Scientist: The target is a DUF2845 domain-containing protein from Legionella: MKRLMMLAGLLMALSPMAVQAMRCQQSLVYEGDTKFAVLKKCGEPLAKEIREDRQLLLDAWGNPVGESIRQIEVWTYQNSPNEFVYELTFENGRVKSIDASRH

The starting design is an 80-residue minibinder: SIMSYFAQQAIMITKEIIDFLLENNDEDDDELFDKLYGKTLMYIGKGFSMIANGASDDEVFKLMDEFGKEIESIMDKKLQ

Predicted complex (target, then binder):
Amino acid sequence: MKRLMMLAGLLMALSPMAVQAMRCQQSLVYEGDTKFAVLKKCGEPLAKEIREDRQLLLDAWGNPVGESIRQIEVWTYQNSPNEFVYELTFENGRVKSIDASRH
Amino acid sequence: SIMSYFAQQAIMITKEIIDFLLENNDEDDDELFDKLYGKTLMYIGKGFSMIANGASDDEVFKLMDEFGKEIESIMDKKLQ
């Protein structure tokens, strides 16, 4: 238990520095990069997907007053079988989020 | 920046170590913990030092590959 807390302390020390990024060979893709920049650095993704993002608009009391619907584009990359699988979410033609998982 | 990327990668590897230790080991295996923790600190220290001294992105990427590979090797040997 004490030893796992040492590792958790390491996570806490590193967290303020960290920014989500995707490595493509000798380049990095960050949040805010354009689709063109991603294609130039990383080439075509393994998959492209369009998702609808629906948000219910609420007033200060929690009552629905409308909804916001937008389309978001998700690109999937896997740069090697032994590395993370990355999902890039685009908003307004720019990378909004980068999510990584190992499989 | 490369420093922010390095920090994120170190976080991801550290989380994998925590998950591994929770699933596959008891807290009394001092040799395993010392090996994983010591290597992790060594690579983190080396990486930040390299970046502070102006190392190229390629050098940092190579270090990150070595870091991940060595941690995975230690974990794989324990599972055997």

How does it sit?

Colleague: Its first two helices hold the target's leucine-rich N-terminal helix, while helices 1 and 3 meet the strands and loops around target Arg23, Phe84 and Arg102. All structures and outcomes here are predicted rather than measured.

Scientist: What does Gln8Asn/Glu72Phe do to the binder?

Colleague: It is predicted to boost binding and becomes the parent sequence. In helix 1, position 8 shifts from target Ala18 to Val19. In helix 3, Phe72 trades a salt bridge with target Arg102 for packing against that residue and Phe84. Aromatic contact may suit this patch, though either substitution could be responsible.

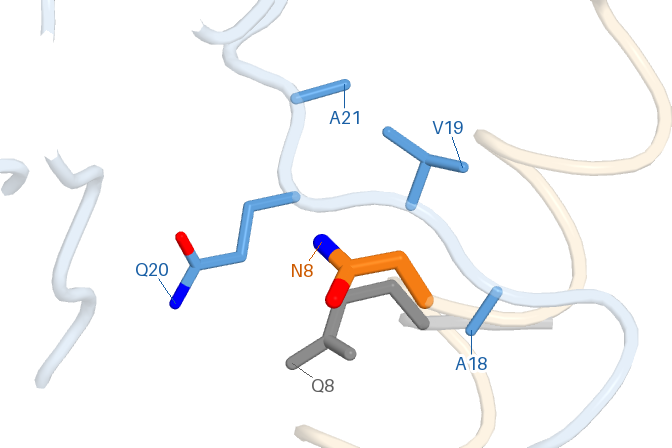
Gln8Asn near target Ala18 and Val19, with the old side chain gray, the new orange and target residues blue. Dashes in these pictures mark polar contacts in a single prediction; the text goes by what most predictions agree on, which may be fewer bonds.

Scientist: And Thr14Ile?

Colleague: Predicted binding is about level, so Thr14 stays. Isoleucine adds target Leu10 to the existing contacts with Leu7 and Leu11, without evident benefit.

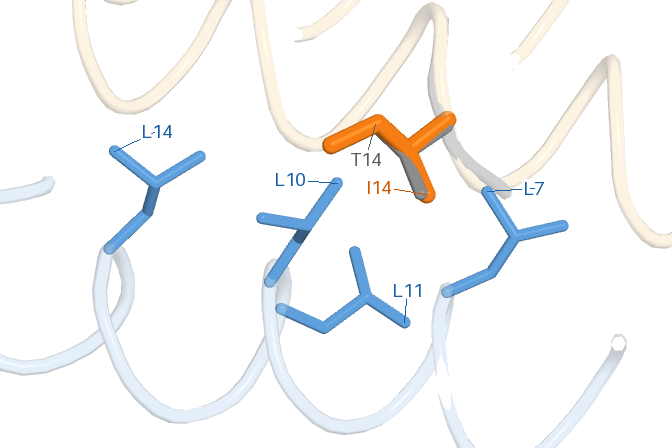
Thr14Ile among target Leu7, Leu10 and Leu11.

Scientist: How about Ser4Asn/Phe61Leu?

Colleague: This mutant underperforms badly in silico and cannot be placed reliably. Ser4 hydrogen-bonds to the backbone of target Met17, and Phe61 lies against target Arg23, Gln26 and Leu28. Disturbing either fit might explain it.

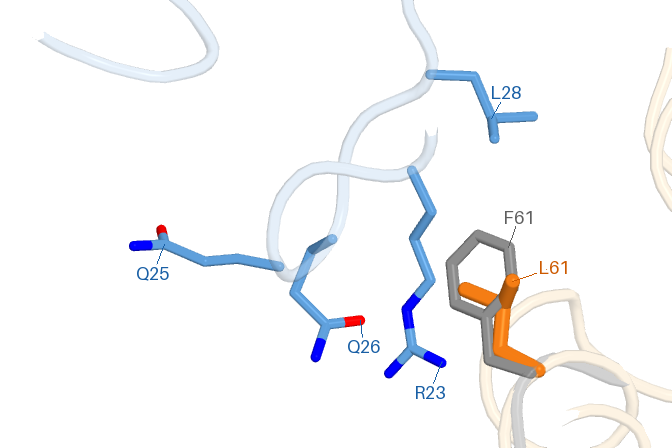
Phe61Leu laid onto the earlier pose, near target Arg23, Gln26 and Leu28.

Scientist: What about Met12Ile/Ala52Gly/Gly68Arg?

Colleague: It outperforms the parent sequence in silico, and all three carry forward. Where glycine made no lasting contact, Arg68 in helix 3 forms a salt bridge with target Glu83, hydrogen-bonds to the backbone of Asn82 and rests on Phe84. Ile12 keeps target Phe84 and Ala100 but loses Tyr86, and position 52 stays off the interface. Arginine is the likeliest contributor, though not isolated here.

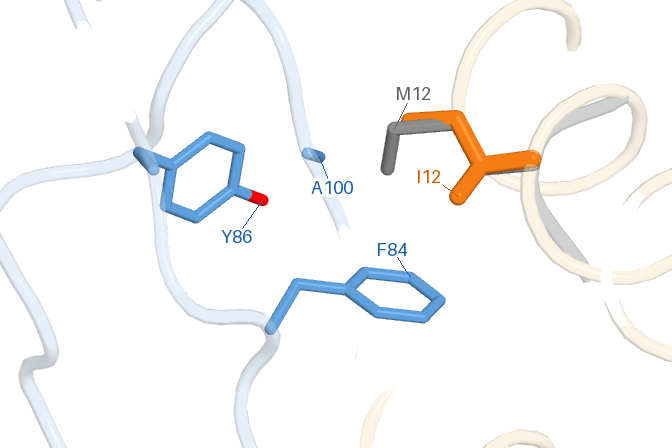
Met12Ile beside target Phe84, Tyr86 and Ala100.

Scientist: And Asn8Gln/Ile12Met/Met42Glu?

Colleague: Together they are predicted to diminish binding sharply. Gln8 touches target Ala18, Val19 and Gln20, Met12 keeps isoleucine's partners, and position 42 remains out of contact. Binder Glu16 loses a hydrogen bond to target Arg102, but the contacts don't clearly explain so large a drop.

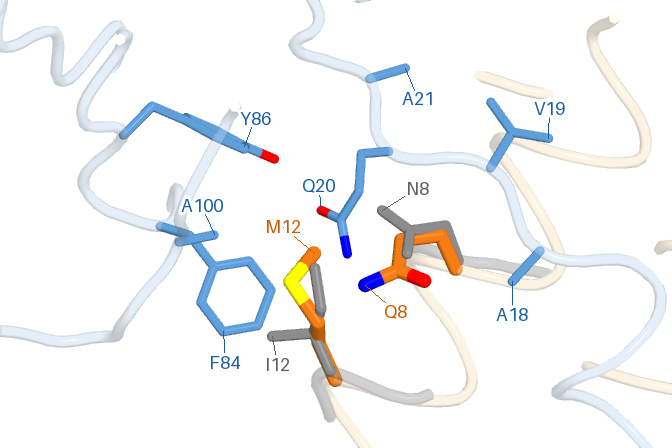
Asn8Gln and Ile12Met near target Val19, Phe84 and Ala100.

Scientist: How does Met64Ala/Arg68Gly/Phe72Lys fare?

Colleague: In silico, it underperforms by a wide margin. Gly68 and Lys72 give up the contacts these positions made with the target's Asn82–Phe84 loop, a plausible cause. Neither residue at 64 steadily touches the target.

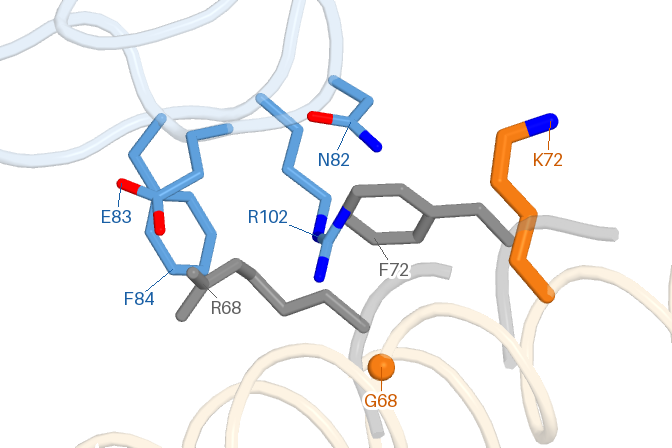
Arg68Gly and Phe72Lys beside target Asn82, Glu83, Phe84 and Arg102.

Scientist: And Asp19Lys/Asp58Glu/Lys69Leu?

Colleague: This set is predicted to boost binding and becomes the parent sequence. Position 19 remains free, 58 still grazes target Gln26, and Leu69 meets target Asn82 as lysine did. Binder Phe61 gains a backbone hydrogen bond to target Arg23, but so it did in some poorer mutants, leaving the cause unclear.

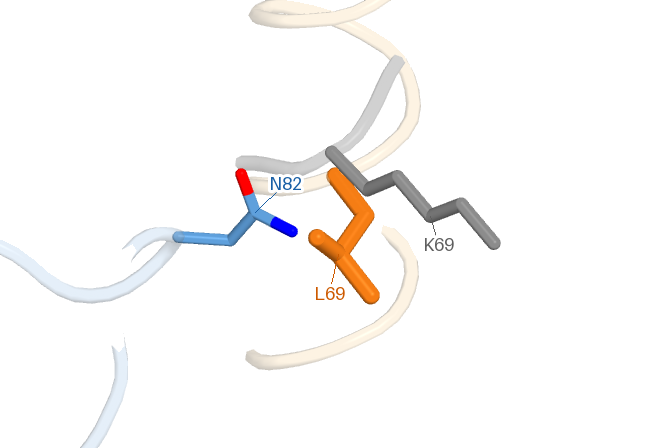
Lys69Leu against target Asn82.

Scientist: What happens with Gln9Glu/Ile12Met/Phe72Arg?

Colleague: It heavily underperforms in silico. Position 9 loses its hydrogen bond to target Tyr86, and position 12 loses target Ala100. Arg72 replaces aromatic packing with a positive charge beside target Arg102, which probably repels it.

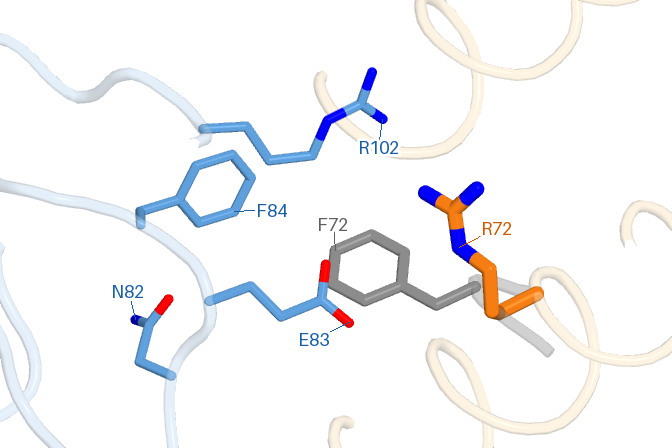
Phe72Arg near target Phe84 and Arg102.

Scientist: And Gln9Glu/Leu21Lys/Met75Tyr?

Colleague: Predicted binding is greatly diminished. Yet Glu9 keeps the bond to target Tyr86 this time, Lys21 rests against target Leu4, and Tyr75 skims target Arg102 as methionine did. A charge beside the hydrophobic helix could be costly, but the contacts single out no culprit.

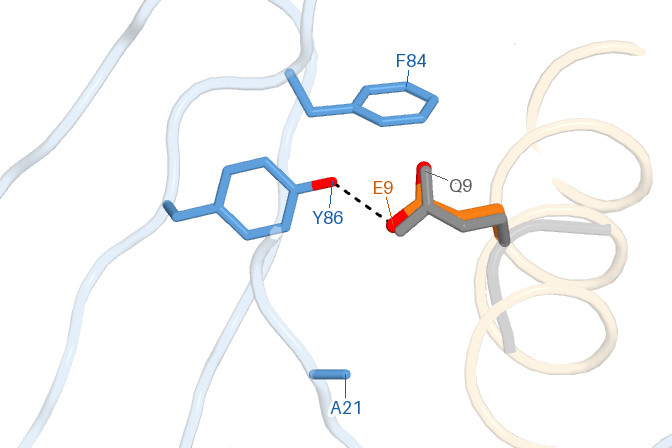
Gln9Glu near target Ala21, Phe84 and Tyr86.

Scientist: What of Thr40Leu/Arg68Leu/Phe72Glu?

Colleague: That mutant underperforms severely in silico. Leu40 makes fuller contact with target Leu10. Leu68 still lies on the target loop but cannot make arginine's salt bridge or hydrogen bond, while Glu72 pairs with target Arg102 and leaves Phe84. The losses apparently outweigh the gains.

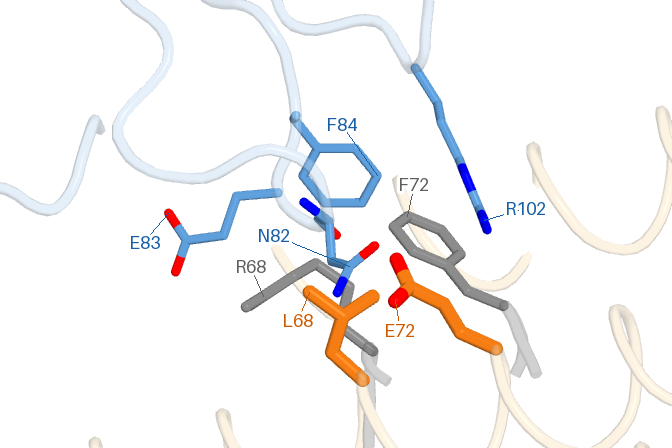
Arg68Leu and Phe72Glu beside target Glu83, Phe84 and Arg102.

Scientist: And Arg68Pro alone?

Colleague: It is predicted to diminish binding drastically, and no dependable pose emerges. Proline cannot reproduce arginine's bonds to target Asn82 and Glu83, and may also distort helix 3.

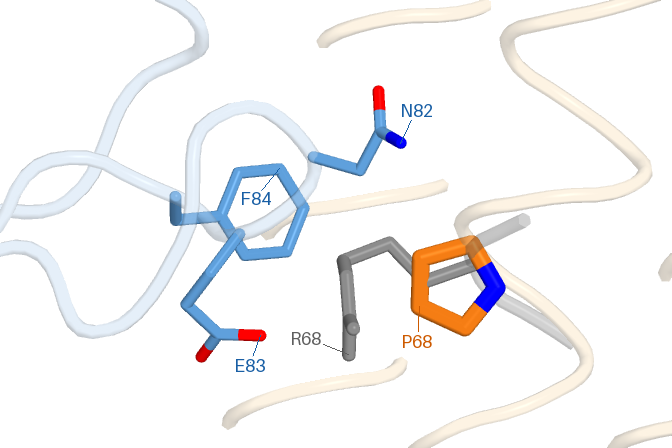
Arg68Pro laid onto the earlier pose, near target Asn82, Glu83 and Phe84.

Scientist: What about Arg68Gln?

Colleague: It underperforms in silico, though less than proline. Glutamine stays against target Glu83 and Phe84 but loses the salt bridge and the hydrogen bond to Asn82. That suggests arginine's polar interactions matter beyond its packing.

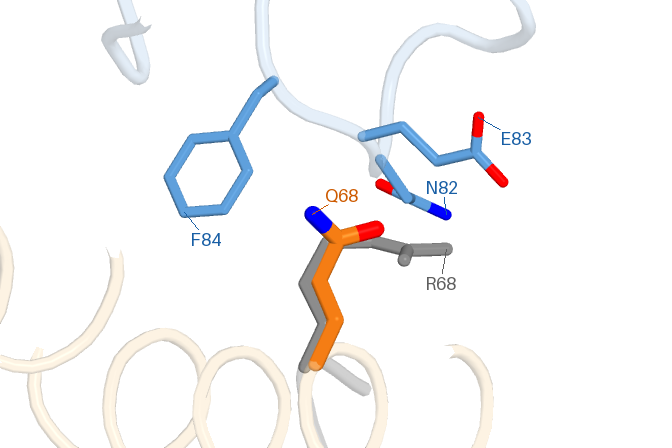
Arg68Gln beside target Asn82, Glu83 and Phe84.

Scientist: And Ile13Trp/Asp28Leu/Leu41Ser?

Colleague: These are predicted to diminish binding steeply. Trp13 meets target Phe84 as isoleucine did, but binder Arg68 loses its contact with that ring, perhaps through crowding. Loop position 28 drops a backbone hydrogen bond to target Arg3, and small, polar Ser41 in helix 2 scarcely reaches target Leu10. Any of the three could contribute.

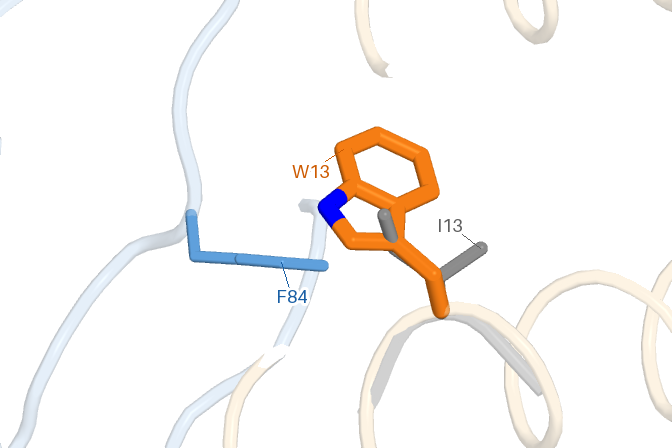
Ile13Trp against target Phe84.

Scientist: How does Ser1Phe do?

Colleague: It greatly underperforms the parent sequence in silico. The binder's first residue exchanges a backbone hydrogen bond to target Tyr30 for packing against it, apparently a poor trade.

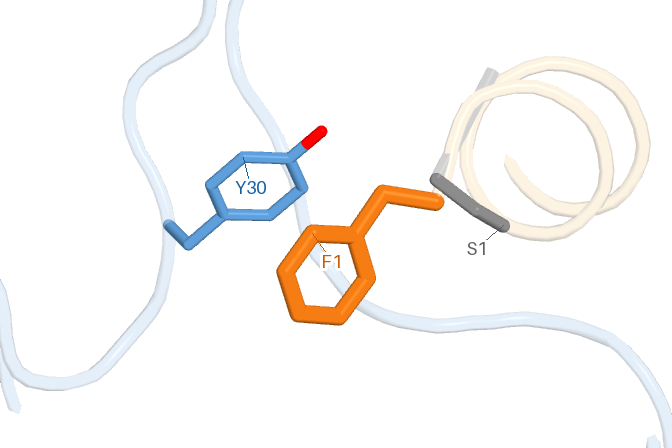
Ser1Phe beside target Tyr30.

Scientist: And Phe33Glu?

Colleague: Modelled binding diminishes sharply, and the pose shifts. Phe33 in helix 2 nestles against target Arg3, Met6 and Leu7, whereas glutamate bonds to the backbone of target Met1 and touches Leu4. A carboxylate probably cannot fill that largely hydrophobic site.

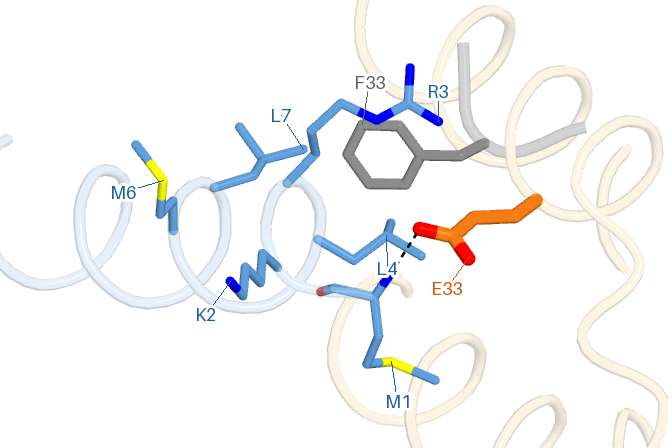
Phe33Glu near target Met1, Arg3, Leu4, Met6 and Leu7.

Scientist: What does Asp65Glu do?

Colleague: It is predicted to diminish binding. This helix 3 position loses its salt bridge with target Arg23 while staying near the negative charge of target Glu83. One extra methylene seems to misplace the carboxylate.

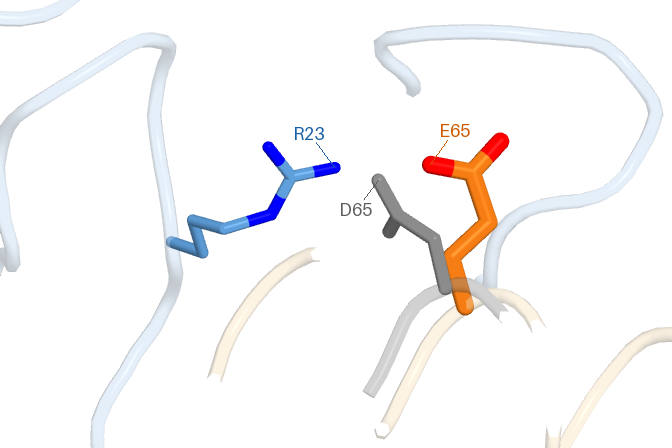
Asp65Glu near target Arg23.

Scientist: And Ile12Glu?

Colleague: In silico it underperforms drastically, with no trustworthy placement on the target. Isoleucine sits against target Phe84 and Ala100, where burying a charge would likely be costly.

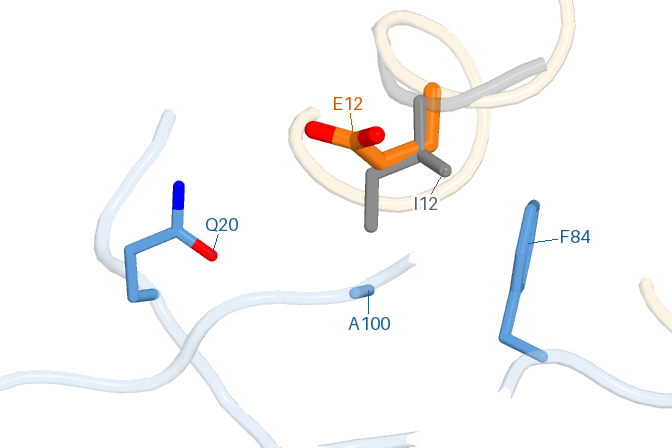
Ile12Glu near target Gln20, Phe84 and Ala100.

Scientist: How about Ile11Phe/Tyr37Trp/Phe72Tyr?

Colleague: The mutant is predicted to diminish binding greatly. Phe11 keeps target Leu11, Leu14 and Ser15. Trp37 reaches target Leu10, which binder Leu41 loses, and Tyr72 leaves target Phe84. Larger side chains may upset the fit, but their effects can't be separated.

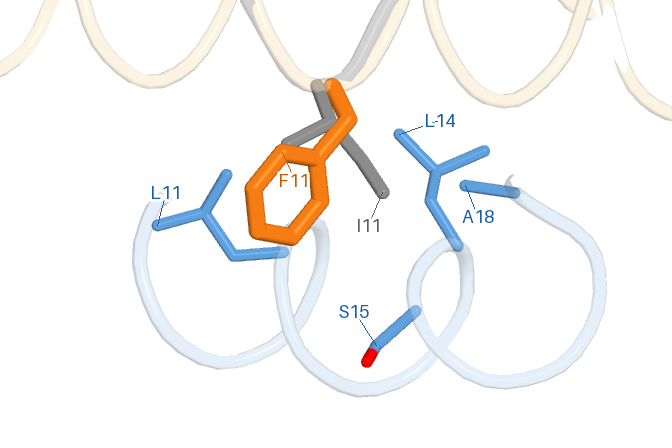
Ile11Phe among target Leu11, Leu14 and Ser15.

Scientist: And Asp26Leu?

Colleague: It outperforms the parent sequence in silico and is kept. This loop aspartate only brushes target Arg3, and leucine has no lasting target contact. Neighboring binder Glu27 gains contact with target Leu4, so the benefit may be indirect.

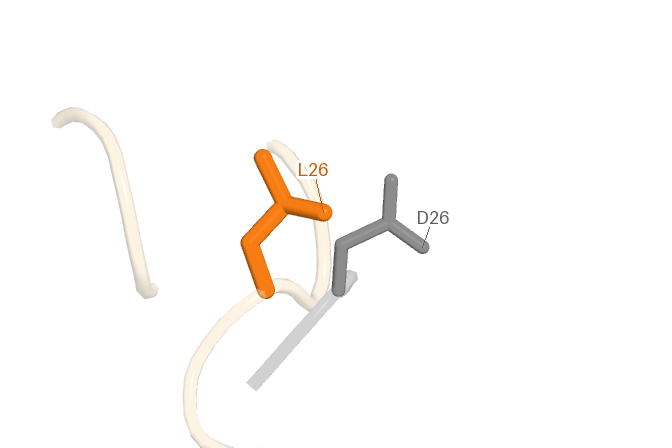
Asp26Leu, with no target residue close enough to be drawn.

Scientist: Which design comes out best overall?

Colleague: The one carrying Gln8Asn/Met12Ile/Asp19Lys/Asp26Leu/Ala52Gly/Asp58Glu/Gly68Arg/Lys69Leu/Glu72Phe. It far outperforms the starting design in silico, with a confidently predicted interface: SIMSYFANQAIIITKEIIKFLLENNLEDDDELFDKLYGKTLMYIGKGFSMIGNGASDEEVFKLMDEFRLEIFSIMDKKLQ

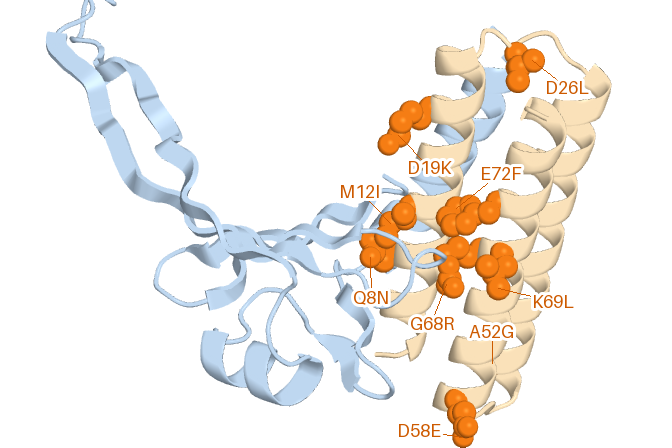
The final complex, with the target pale blue, the binder pale orange and side chains that differ from the start as orange spheres.

Scientist: So what does this target want from a binder?

Colleague: Along the target's N-terminal helix, the predictions favor a fitted hydrophobic face: binder Phe33, alongside Ile11, Tyr37, Leu41, Ile44 and Phe48. Around target Phe84, they favor nonpolar packing from binder Ile12 and Phe72, although those two arrive together with other substitutions.

They also favor precisely placed polar groups. Binder Arg68 engages target Glu83 and the Asn82 backbone, the short binder Asp65 pairs with target Arg23, and binder Ser1 hydrogen-bonds to target Tyr30. Binder Ser4 and Phe61 look worth keeping, though they are only changed as a pair.

The predictions argue against glutamate at binder positions 12, 33 and 65, phenylalanine at 1, and replacing Arg68, especially with proline. More tentatively, they disfavor a charge at 72 and bulkier aromatics at sites that are already well packed.